# Nanobody variants against dephospho-CoA kinase

The target is dephospho-CoA kinase from Candidatus Saccharibacteria: MNTSSNNQRSQQPPIIGISGTFASGKDTLSKFLSEHYGYFVESSGDLVRRLSMARHGSIERPDLRETAEYYRKTFGPRFLIDTQIKHYNEQKQNFSGLIIHGLRALGEAKAVKEAGGVLIFVDAPIEERYQRMLSRKRDQEVKLSLEEFKRAEALEWHGGDTDSDFNLAGIKQAADIVLENNGSLESFLSEAVNRLKLPPAGQNA

The starting nanobody, numbered sequentially along its chain, is: EVQLVESGGGVVQPGGSLRLSCVASRIDLRNRLIAWYRQTPGNQRDWLATILVFGNTDYADSVKGRFTVSRDNAKNTVYLQMNSLRPEDTALYYCRDLNGDYWGQGTLVTVSS

A model of the two together, with the target as the first chain:
């Protein structure tokens, strides 16, 4: 009889929640873990968008916020995350675990941790994040200034005090792992693998 | 292939009742958000109610108190019980799987004297 005790060979987290600052590399990390470690990726916002389209016929920001708050208040603070986990469980035999990507509300992050998940916050220096944002846009058509970039992020950094408000600051404070993406991509991904206690990726063993 | 099939529509007098069924194949409704909508000619489909994965229910104000959604996991079926029907409830009624964005083909309800 093998148990779920310390004698198990794998310590790969069954659930990972990923949040982070704008253009910090969180999408790259999510894609890397999916491709190399077999994680199924769900966007934390997909369920809310579908519910908002039902309730409001809209996915505009105020309707998304009202929808998330309504369901959390009416059906419990973990309801949205537990729904995503239940959907994943229909197909979990095909994957090593679940990534819930794009967490922005503290209630989402708390729900991930209460479900036994590992919460990761990805950050990077503002100057590097801004340059990454510029390189992803067609610069000749879109001219987002550094101040506009900061203002857009500030709306999510501490958007309010409820568990349904966007609150990246609160999520960073609650994170099990904070990753700083301030060097090479290889060093960033290697640090993530190490902190998650995963076997090294890409080794020819 | 995923299919949702509505049934139970028909003609009923004002104040009457009908029970609609939504039967699924190739998906397990136990783990899905299933919604009911209705549509009159020339208009958008209007959301009426959703049954959530844990059995909780949510209703549009226009039908709250008159309509009830339930699920029978053994039959892989979601029901819409419609009571105190009014002529303005006349419509084509659809069920929808919100997780996979699948629709049924609809069942017609006519409320007239």
């Amino acid at each position: 009889m093998n148990t779920s005790s310390n004698n198990q060979r794998s310590q790969q987290p069954p659930i990972i929640g990923i949040s982070g600052t704008f253009a910090s590399g969180k999408d790259t990390l999510s894609k890397f873990l999916s491709e190399h470690y077999g994680y199924f990726v769900e966007s934390s916002g997909d369920l809310v968008r579908r519910l908002s389209m039902a309730r409001h016929g809209s996915i505009e920001r105020p309707d998304l916020r009202e929808t998330a708050e309504y369901y959390r208040k009416t059906f419990g603070p973990r309801f949205l995350i537990d729904t995503q986990i239940k959907h994943y469980n229909e197909q979990k035999q095909n994957f090593s675990g679940l990534i819930i990507h794009g967490l922005r509300a503290l209630g989402e992050a708390k729900a991930v941790k209460e479900a036994g998940g590992v919460l990761i916050f990805v950050d990077a220096p503002i100057e590097e994040r801004y340059q990454r944002m510029l390189s992803r846009k067609r610069d000749q058509e879109v001219k987002l200034s550094l101040e506009e970039f900061k203002r857009a992020e500030a709306l999510e950094w501490h958007g309010g005090d409820t568990d349904s408000d966007f609150n990246l600051a609160g999520i960073k404070q609650a994170a099990d792992i904070v990753l700083e993406n301030n060097g090479s991509l290889e060093s960033f991904l290697s640090e993530a693998v190490n902190r998650l206690k995963l076997p090294p990726a890409g080794q020819n063993a | 292939e995923v299919q949702l099939v509505e049934s139970g529509g028909g003609v009923v007098q004002p104040g009457g009742s009908l029970r609609l069924s939504c039967v699924a194949s190739r998906i397990d409704l136990r783990n899905r958000l299933i919604a009911w909508y209705r549509q009159t000619p020339g208009n958008q489909r209007d959301w009426l109610a959703t049954i959530l994965v844990f059995g909780n229910t949510d209703y549009a104000d226009s039908v709250k108190g008159r309509f009830t959604v339930s699920r029978d996991n053994a039959k892989n079926t979601v029901y819409l019980q419609m009571n105190s029907l009014r002529p303005e409830d006349t419509a084509l009624y659809y069920c929808r799987d919100l997780n996979g964005d699948y629709w049924g083909q609809g069942t017609l309800v006519t409320v007239s004297s």

All structures and outcomes here are predictions from models, untested at the bench.

## Arg32Pro, Leu52His, Val53Leu

The first mutant has proline in place of Arg32, histidine in place of Leu52 and leucine in place of Val53. In CDR1, Arg32 forms a salt bridge with the target's Glu90. In CDR2, Leu52 rests against the target's Tyr71, Phe75 and Phe79, and Val53 against its Thr83 and Lys86.

Following these changes, the binder is predicted to bind far less tightly than the starting design, which remains the current lead. No reliable pose emerges. Losing the salt bridge and putting a polar ring among aromatics could both hurt.

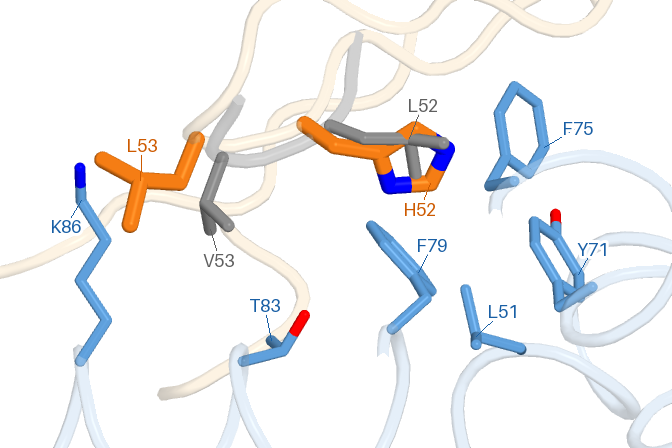
His52 and Leu53, overlaid on the earlier pose near the target's Phe79 and Lys86, with old side chains gray, new ones orange and target residues blue. Throughout, dashed lines are the polar contacts of just the one model drawn; the text goes by what most predictions agree on, which may be fewer bonds.

## Val53Gln, Asn56Ile, Asn99Glu

Here glutamine replaces Val53, isoleucine replaces Asn56 and glutamate replaces Asn99. Val53 meets the target's Thr83 and Lys86, Asn56 lies on its Phe75, and Asn99, in CDR3, grazes its Arg50 and His87.

With these changes, the complex should be much less stable, so the lead stands. The binder's placement is uncertain, and no single change can be blamed.

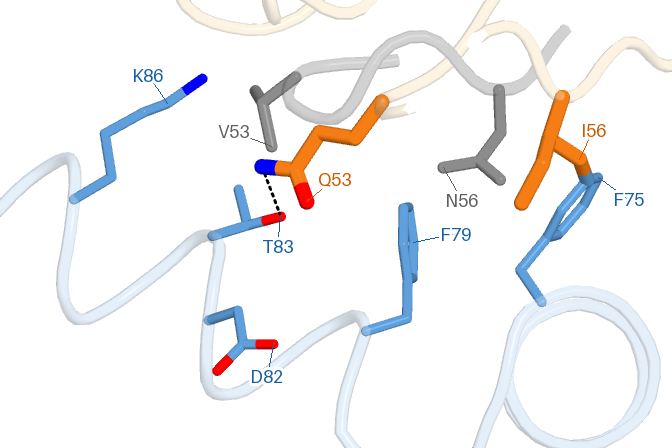
Gln53 and Ile56 beside the target's Phe75, Thr83 and Lys86.

## Asn31Glu, Arg32Glu, Asp58Asn

Glutamate goes in place of both Asn31 and Arg32, and asparagine in place of Asp58. Asn31 hydrogen-bonds to the target's Lys86 and Glu90, and Arg32 pairs with that same glutamate. Asp58, in CDR2, makes a salt bridge to the target's Arg55 and hydrogen bonds to its Tyr70 and Tyr71.

This mutant is expected to fall far short of the current lead, and it has no convincing pose. The charges suggest why: the new acids would face Glu90, while Arg55 loses its counter-charge.

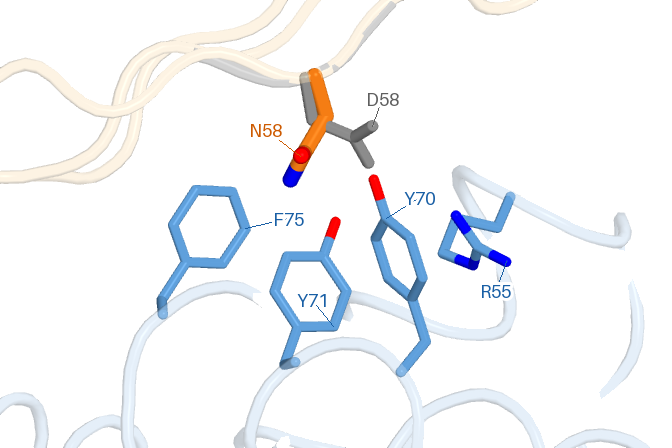
Asn58, overlaid on the earlier pose, with the target's Arg55, Tyr70 and Tyr71.

## Leu98Tyr

The only change is tyrosine in place of Leu98, a CDR3 residue whose backbone hydrogen-bonds to the target's Arg50.

The modeling suggests that this greatly loosens binding, and the leucine stays. Although no dependable pose is found, a plausible reading is that the ring is too bulky to let the backbone approach Arg50.

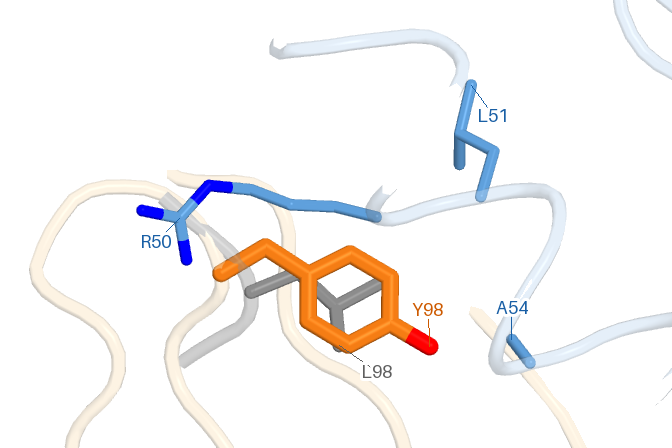
Tyr98 near the target's Arg50, Leu51 and Ala54.

## Leu33Met, Leu52Thr

Methionine takes the place of Leu33, which in CDR1 touches the target's Leu51, and threonine that of Leu52, which sits against the target's Tyr71, Phe75 and Phe79.

The binder is predicted to hold the target far less tightly, leaving the lead unchanged. It finds no settled position. Threonine may be too short and polar for those rings, though methionine could share the blame.

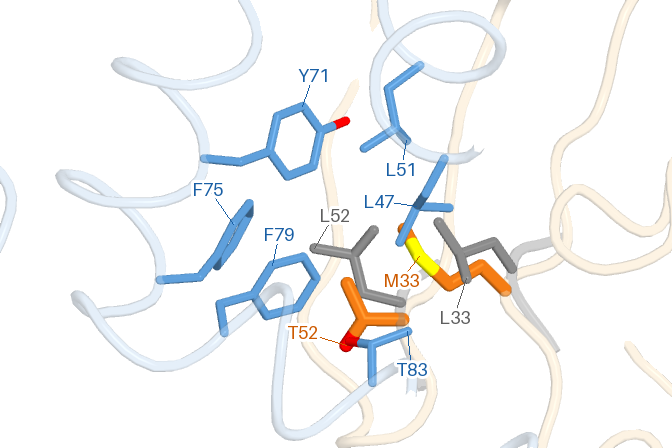
Met33 and Thr52 with the target's Leu51, Tyr71, Phe75 and Phe79.

## Asp28Ser, Leu52Phe

This mutant carries serine in place of Asp28, which in CDR1 just brushes the target's Glu90, and phenylalanine in place of Leu52, against the target's aromatic cluster.

With both changes, the modeled complex is more stable, and it becomes the current lead. Phe52 keeps the aromatic contacts and also reaches the target's Leu51, while Ser28 stays peripheral. The binder's Asn56 and Asp58 gain packing on Phe79 and Tyr71 respectively, though its framework Trp47 slips off Arg55. Fuller hydrophobic packing may help, as may removing an acid near Glu90.

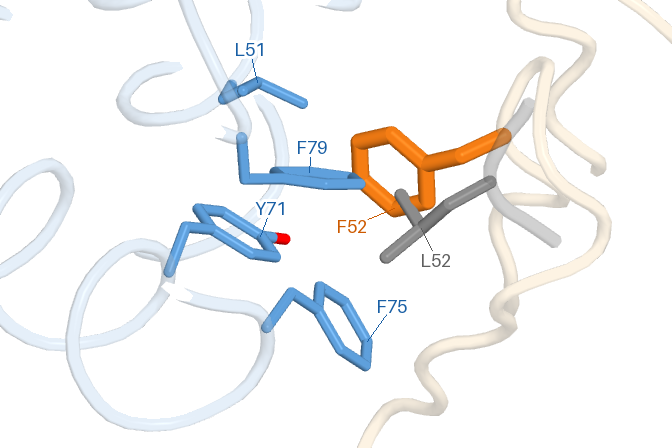
Phe52 with the target's Leu51, Tyr71, Phe75 and Phe79.

## Ser28Asn, Phe52Lys, Thr57Ser

Next come asparagine in place of Ser28, lysine in place of Phe52 and serine in place of Thr57. Ser28 and Thr57 only skim the target's Glu90 and Phe75 respectively, whereas Phe52 lies against its Leu51 and aromatic cluster.

The mutant is expected to bind far more weakly than the current lead and is dropped. There is no trustworthy pose, but lysine is the natural suspect, since burying a charge among hydrophobic residues is costly.

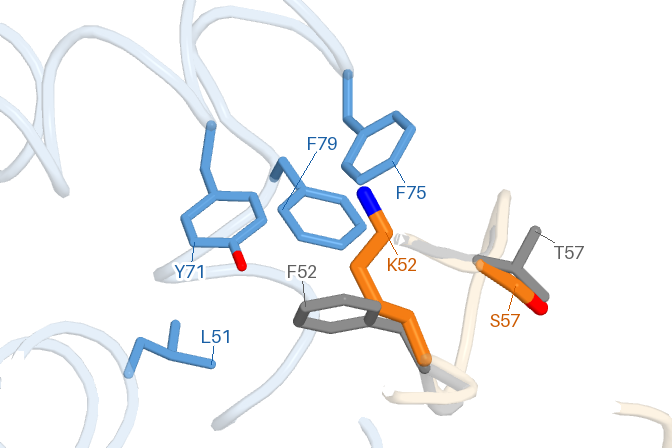
Lys52 and Ser57, overlaid on the earlier pose, near the target's Tyr71, Phe75 and Phe79.

## Asn99Leu

Leucine goes in place of Asn99, which in the current lead leans on the target's His87.

The model suggests that this tightens binding, and the mutant takes the lead. Leu99 keeps the His87 contact and adds a backbone hydrogen bond to the target's Arg50, while the binder's Trp47 returns to Arg55. The nonpolar side chain probably seats CDR3 better, positioning its backbone for that bond.

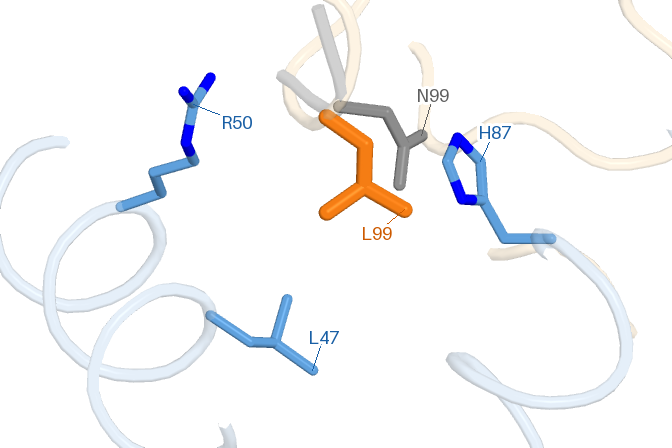
Leu99 with the target's Leu47, Arg50 and His87.

## Leu33Phe, Asn56Leu

Phenylalanine replaces Leu33, now resting on the target's Thr83, and leucine replaces Asn56, which lies on the target's Phe75 and Phe79.

Predicted binding is much weaker, and the current lead is kept. Phe33 extends to the target's Leu47 and Phe79, and Leu56 retains the old contacts, but the binder's Trp47 loses Arg55 and its Val53 loses Lys86. Perhaps Phe33 and Phe52, both touching Phe79, crowd each other and shift the binder.

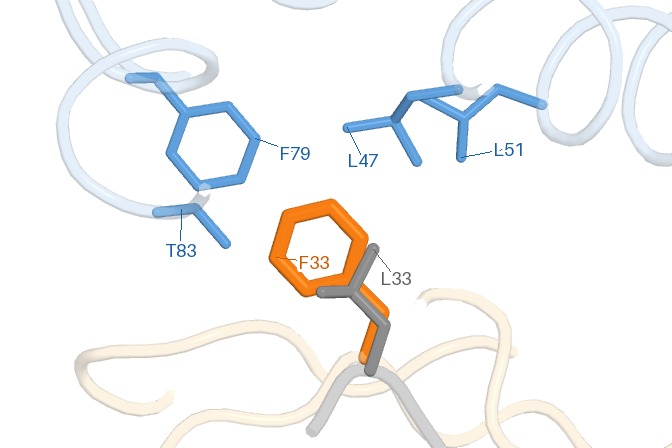
Phe33 with the target's Leu47, Leu51, Phe79 and Thr83.

## Ser28Thr, Asn56Thr, Leu99Ile

Threonine stands in place of both Ser28 and Asn56, and isoleucine in place of Leu99. Ser28 grazes the target's Glu90, Asn56 covers its Phe75 and Phe79, and Leu99 meets its His87 and Arg50.

The complex is computed to be less stable, so none of these is kept. The threonines make the same contacts as their predecessors. Ile99 touches the target's His87 and Leu47 but lacks the Arg50 hydrogen bond, possibly because branching near the backbone alters the loop. The binder's Asn31 also loses packing on Lys86, and its Phe52 on Phe75.

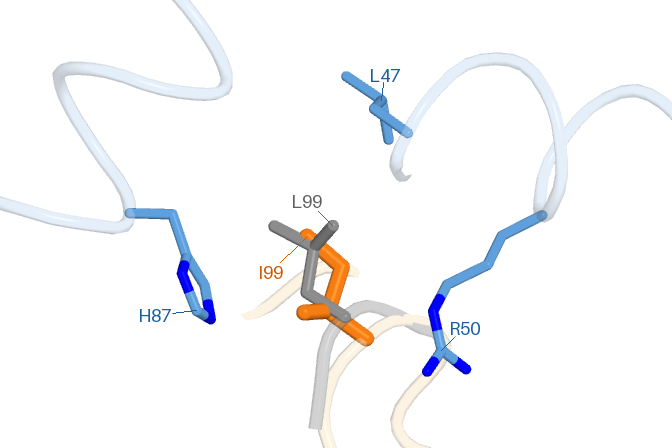
Ile99 with the target's Leu47, Arg50 and His87.

## Leu33Phe, Phe52Leu

This mutant has phenylalanine in place of Leu33, which touches the target's Thr83, and leucine in place of Phe52, which spans the target's Leu51 and aromatic cluster.

It is expected to trail the current lead by a wide margin and is set aside. No credible pose appears, so crowding against Phe52 cannot be the whole explanation for how Phe33 mutants fare.

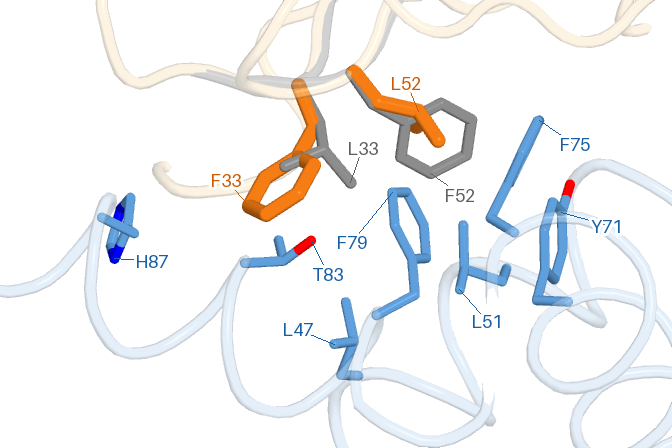
Phe33 and Leu52, overlaid on the earlier pose, near the target's Leu51, Phe79 and Thr83.

## Leu29Phe, Phe52Leu, Leu99Asn

Phenylalanine replaces Leu29, a CDR1 residue with no lasting target contact. Leucine replaces Phe52, at the target's Leu51 and aromatic cluster, and asparagine replaces Leu99, at its Arg50 and His87.

The modeled complex points to looser binding, and the lead holds. Phe29 makes no steady contact, Leu52 gives up Leu51, and Asp58 loses packing on Tyr71. The binder's Arg96 moves away from the like-charged Arg50, but both CDR3 backbone bonds to that target residue vanish. Reversing the earlier gain at position 99 probably contributes.

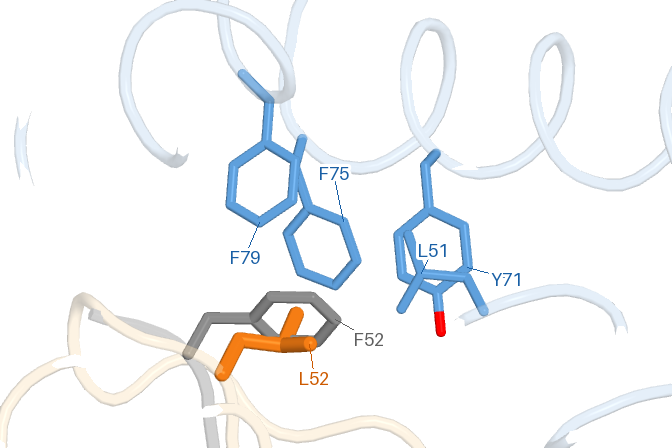
Leu52 beside the target's Leu51, Tyr71, Phe75 and Phe79.

## Ser28Asn, Phe52Leu, Asn56Leu

Here we have asparagine in place of Ser28, at the edge of the target's Glu90, and leucine in place of both Phe52 and Asn56. Both of these touch the target's Phe75 and Phe79, and Phe52 also its Leu51 and Tyr71.

The binder is predicted to bind more tightly and becomes the current lead. Asn28 remains marginal, Leu52 lets go of Leu51, and Leu56 lies on both target phenylalanines. The binder's Asp58 shifts its packing from Tyr71 to Phe75, and its Arg96 leaves Arg50, this time with the CDR3 bonds intact. Paired leucines may suit the aromatic surface, and reduced repulsion may help, but neither effect is isolated.

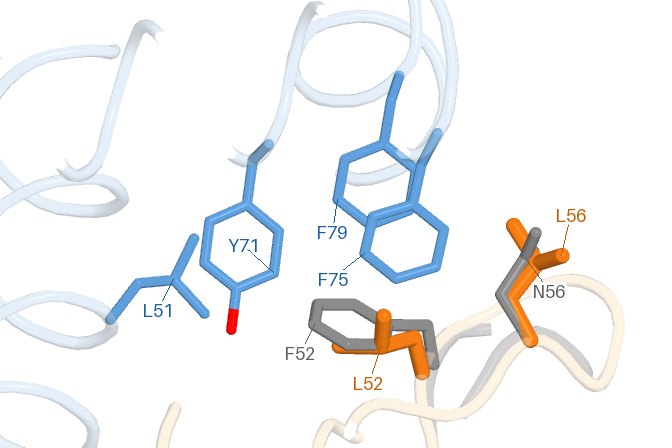
Leu52 and Leu56 with the target's Tyr71, Phe75 and Phe79.

## Asn31Gln, Leu52Val, Leu98Asp

Glutamine replaces Asn31, which packs against the target's Lys86 and hydrogen-bonds to its Glu90. Valine replaces Leu52 at the aromatic cluster. Aspartate replaces Leu98, which bonds to the target's Arg50 and rests on its Ala54.

The complex should be far less stable, so the lead is retained. With no well-defined pose, we can only suspect that valine falls short of the rings or that aspartate sits poorly against Ala54.

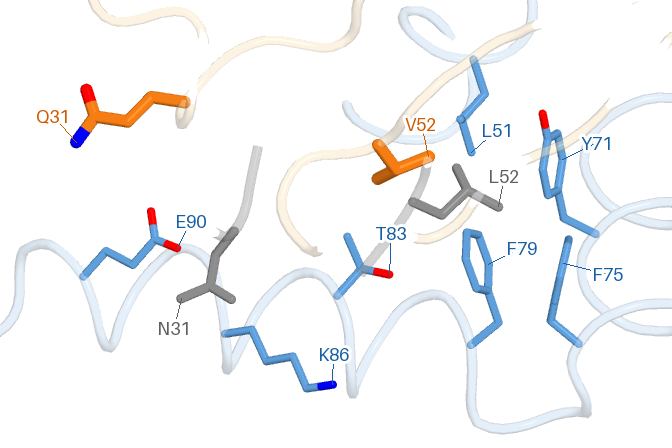
Gln31 and Val52 with the target's Phe79, Lys86 and Glu90.

## Arg32Leu, Leu33Val, Gly100Leu

Leucine goes in place of both Arg32 and Gly100, and valine in place of Leu33. Arg32 now hydrogen-bonds to the target's His87, Leu33 lightly touches its Leu47, Leu51 and Thr83, and Gly100, in CDR3, skims its Arg50.

This mutant is expected to bind far less well than the current lead and is discarded. Its pose is unresolved. Leucine cannot make the arginine's hydrogen bond, and replacing glycine may strain the loop.

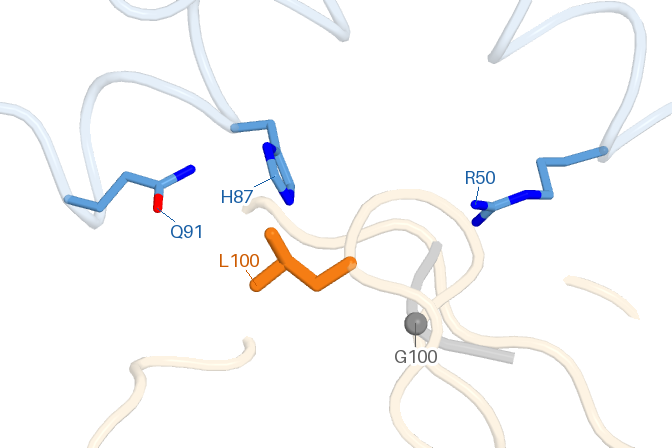
Leu100 near the target's Arg50, His87 and Gln91.

## Leu33Phe, Val53Thr, Gly55Asp

Phenylalanine replaces Leu33, with its glancing contacts to the target's Leu47, Leu51 and Thr83. Threonine replaces Val53, against the target's Thr83 and Lys86, and aspartate replaces Gly55, a CDR2 residue with no steady contact.

The model indicates tighter binding, and this mutant takes the lead. Phe33 packs against the target's Leu47, Leu51, Phe79 and Thr83. Thr53 keeps valine's packing and adds a hydrogen bond to Thr83, while Asp55 makes no lasting contact. The target's His87 gains a backbone bond from Asn31 but loses its contacts with Arg32 and Leu99. Given the earlier Phe33 mutants, the ring seems to need suitable neighbors, perhaps Thr53 with Leu52 and Leu56.

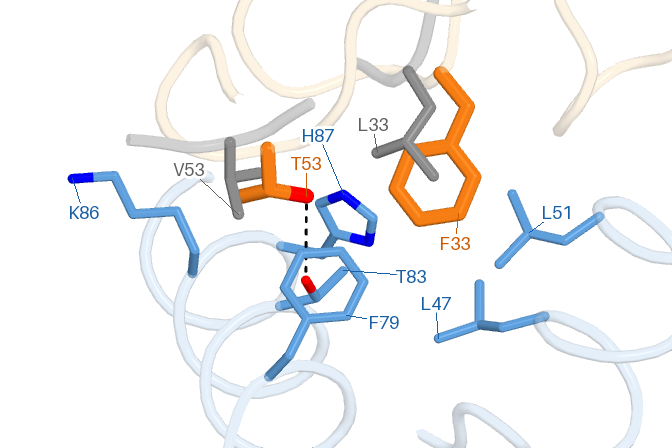
Phe33 and Thr53 with the target's Leu47, Leu51, Phe79, Thr83 and Lys86.

## What the target asks of a binder

That last mutant is the best overall, with a confidently modeled interface and predicted binding far stronger than at the start. It carries Asn28, Phe33, Thr53, Asp55, Leu56 and Leu99: EVQLVESGGGVVQPGGSLRLSCVASRINLRNRFIAWYRQTPGNQRDWLATILTFDLTDYADSVKGRFTVSRDNAKNTVYLQMNSLRPEDTALYYCRDLLGDYWGQGTLVTVSS

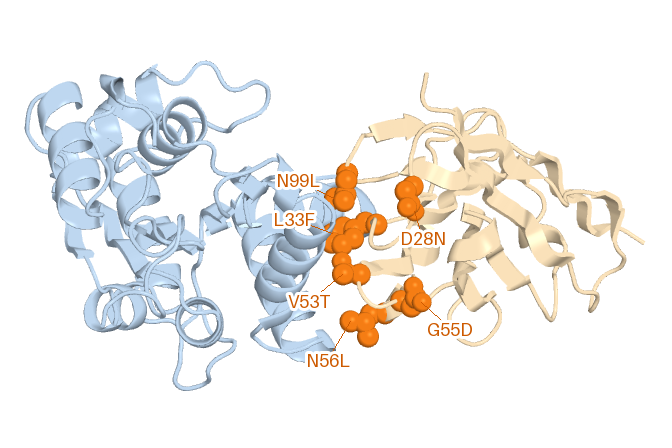
The final complex, with the target pale blue, the binder pale orange and changed side chains as orange spheres.

The predictions favor hydrophobic cover for the middle of this helical site. The target's Tyr71, Phe75 and Phe79 take leucine, or in some settings phenylalanine, at binder position 52, with leucine at 56. Phenylalanine at 33 can fill the space by the target's Leu47 and Leu51, but scores as a gain only alongside Thr53, which bonds to Thr83, and Asp55. The binder's unchanged Trp47 and Phe54 add packing against Ala54 and Lys86 respectively.

Around that center, the models favor polar anchors: the binder's Asp58 for the target's Arg55, Tyr70 and Tyr71, and Asn31 for its His87 and Glu90. Leucines at 98 and 99 present their backbones to the target's Arg50.

The predictions disfavor tyrosine at 98 and, less certainly because other changes came along, short, polar or charged residues at 52, isoleucine at 99, acids facing the target's Glu90, and loss of the binder's Arg32 or Asp58.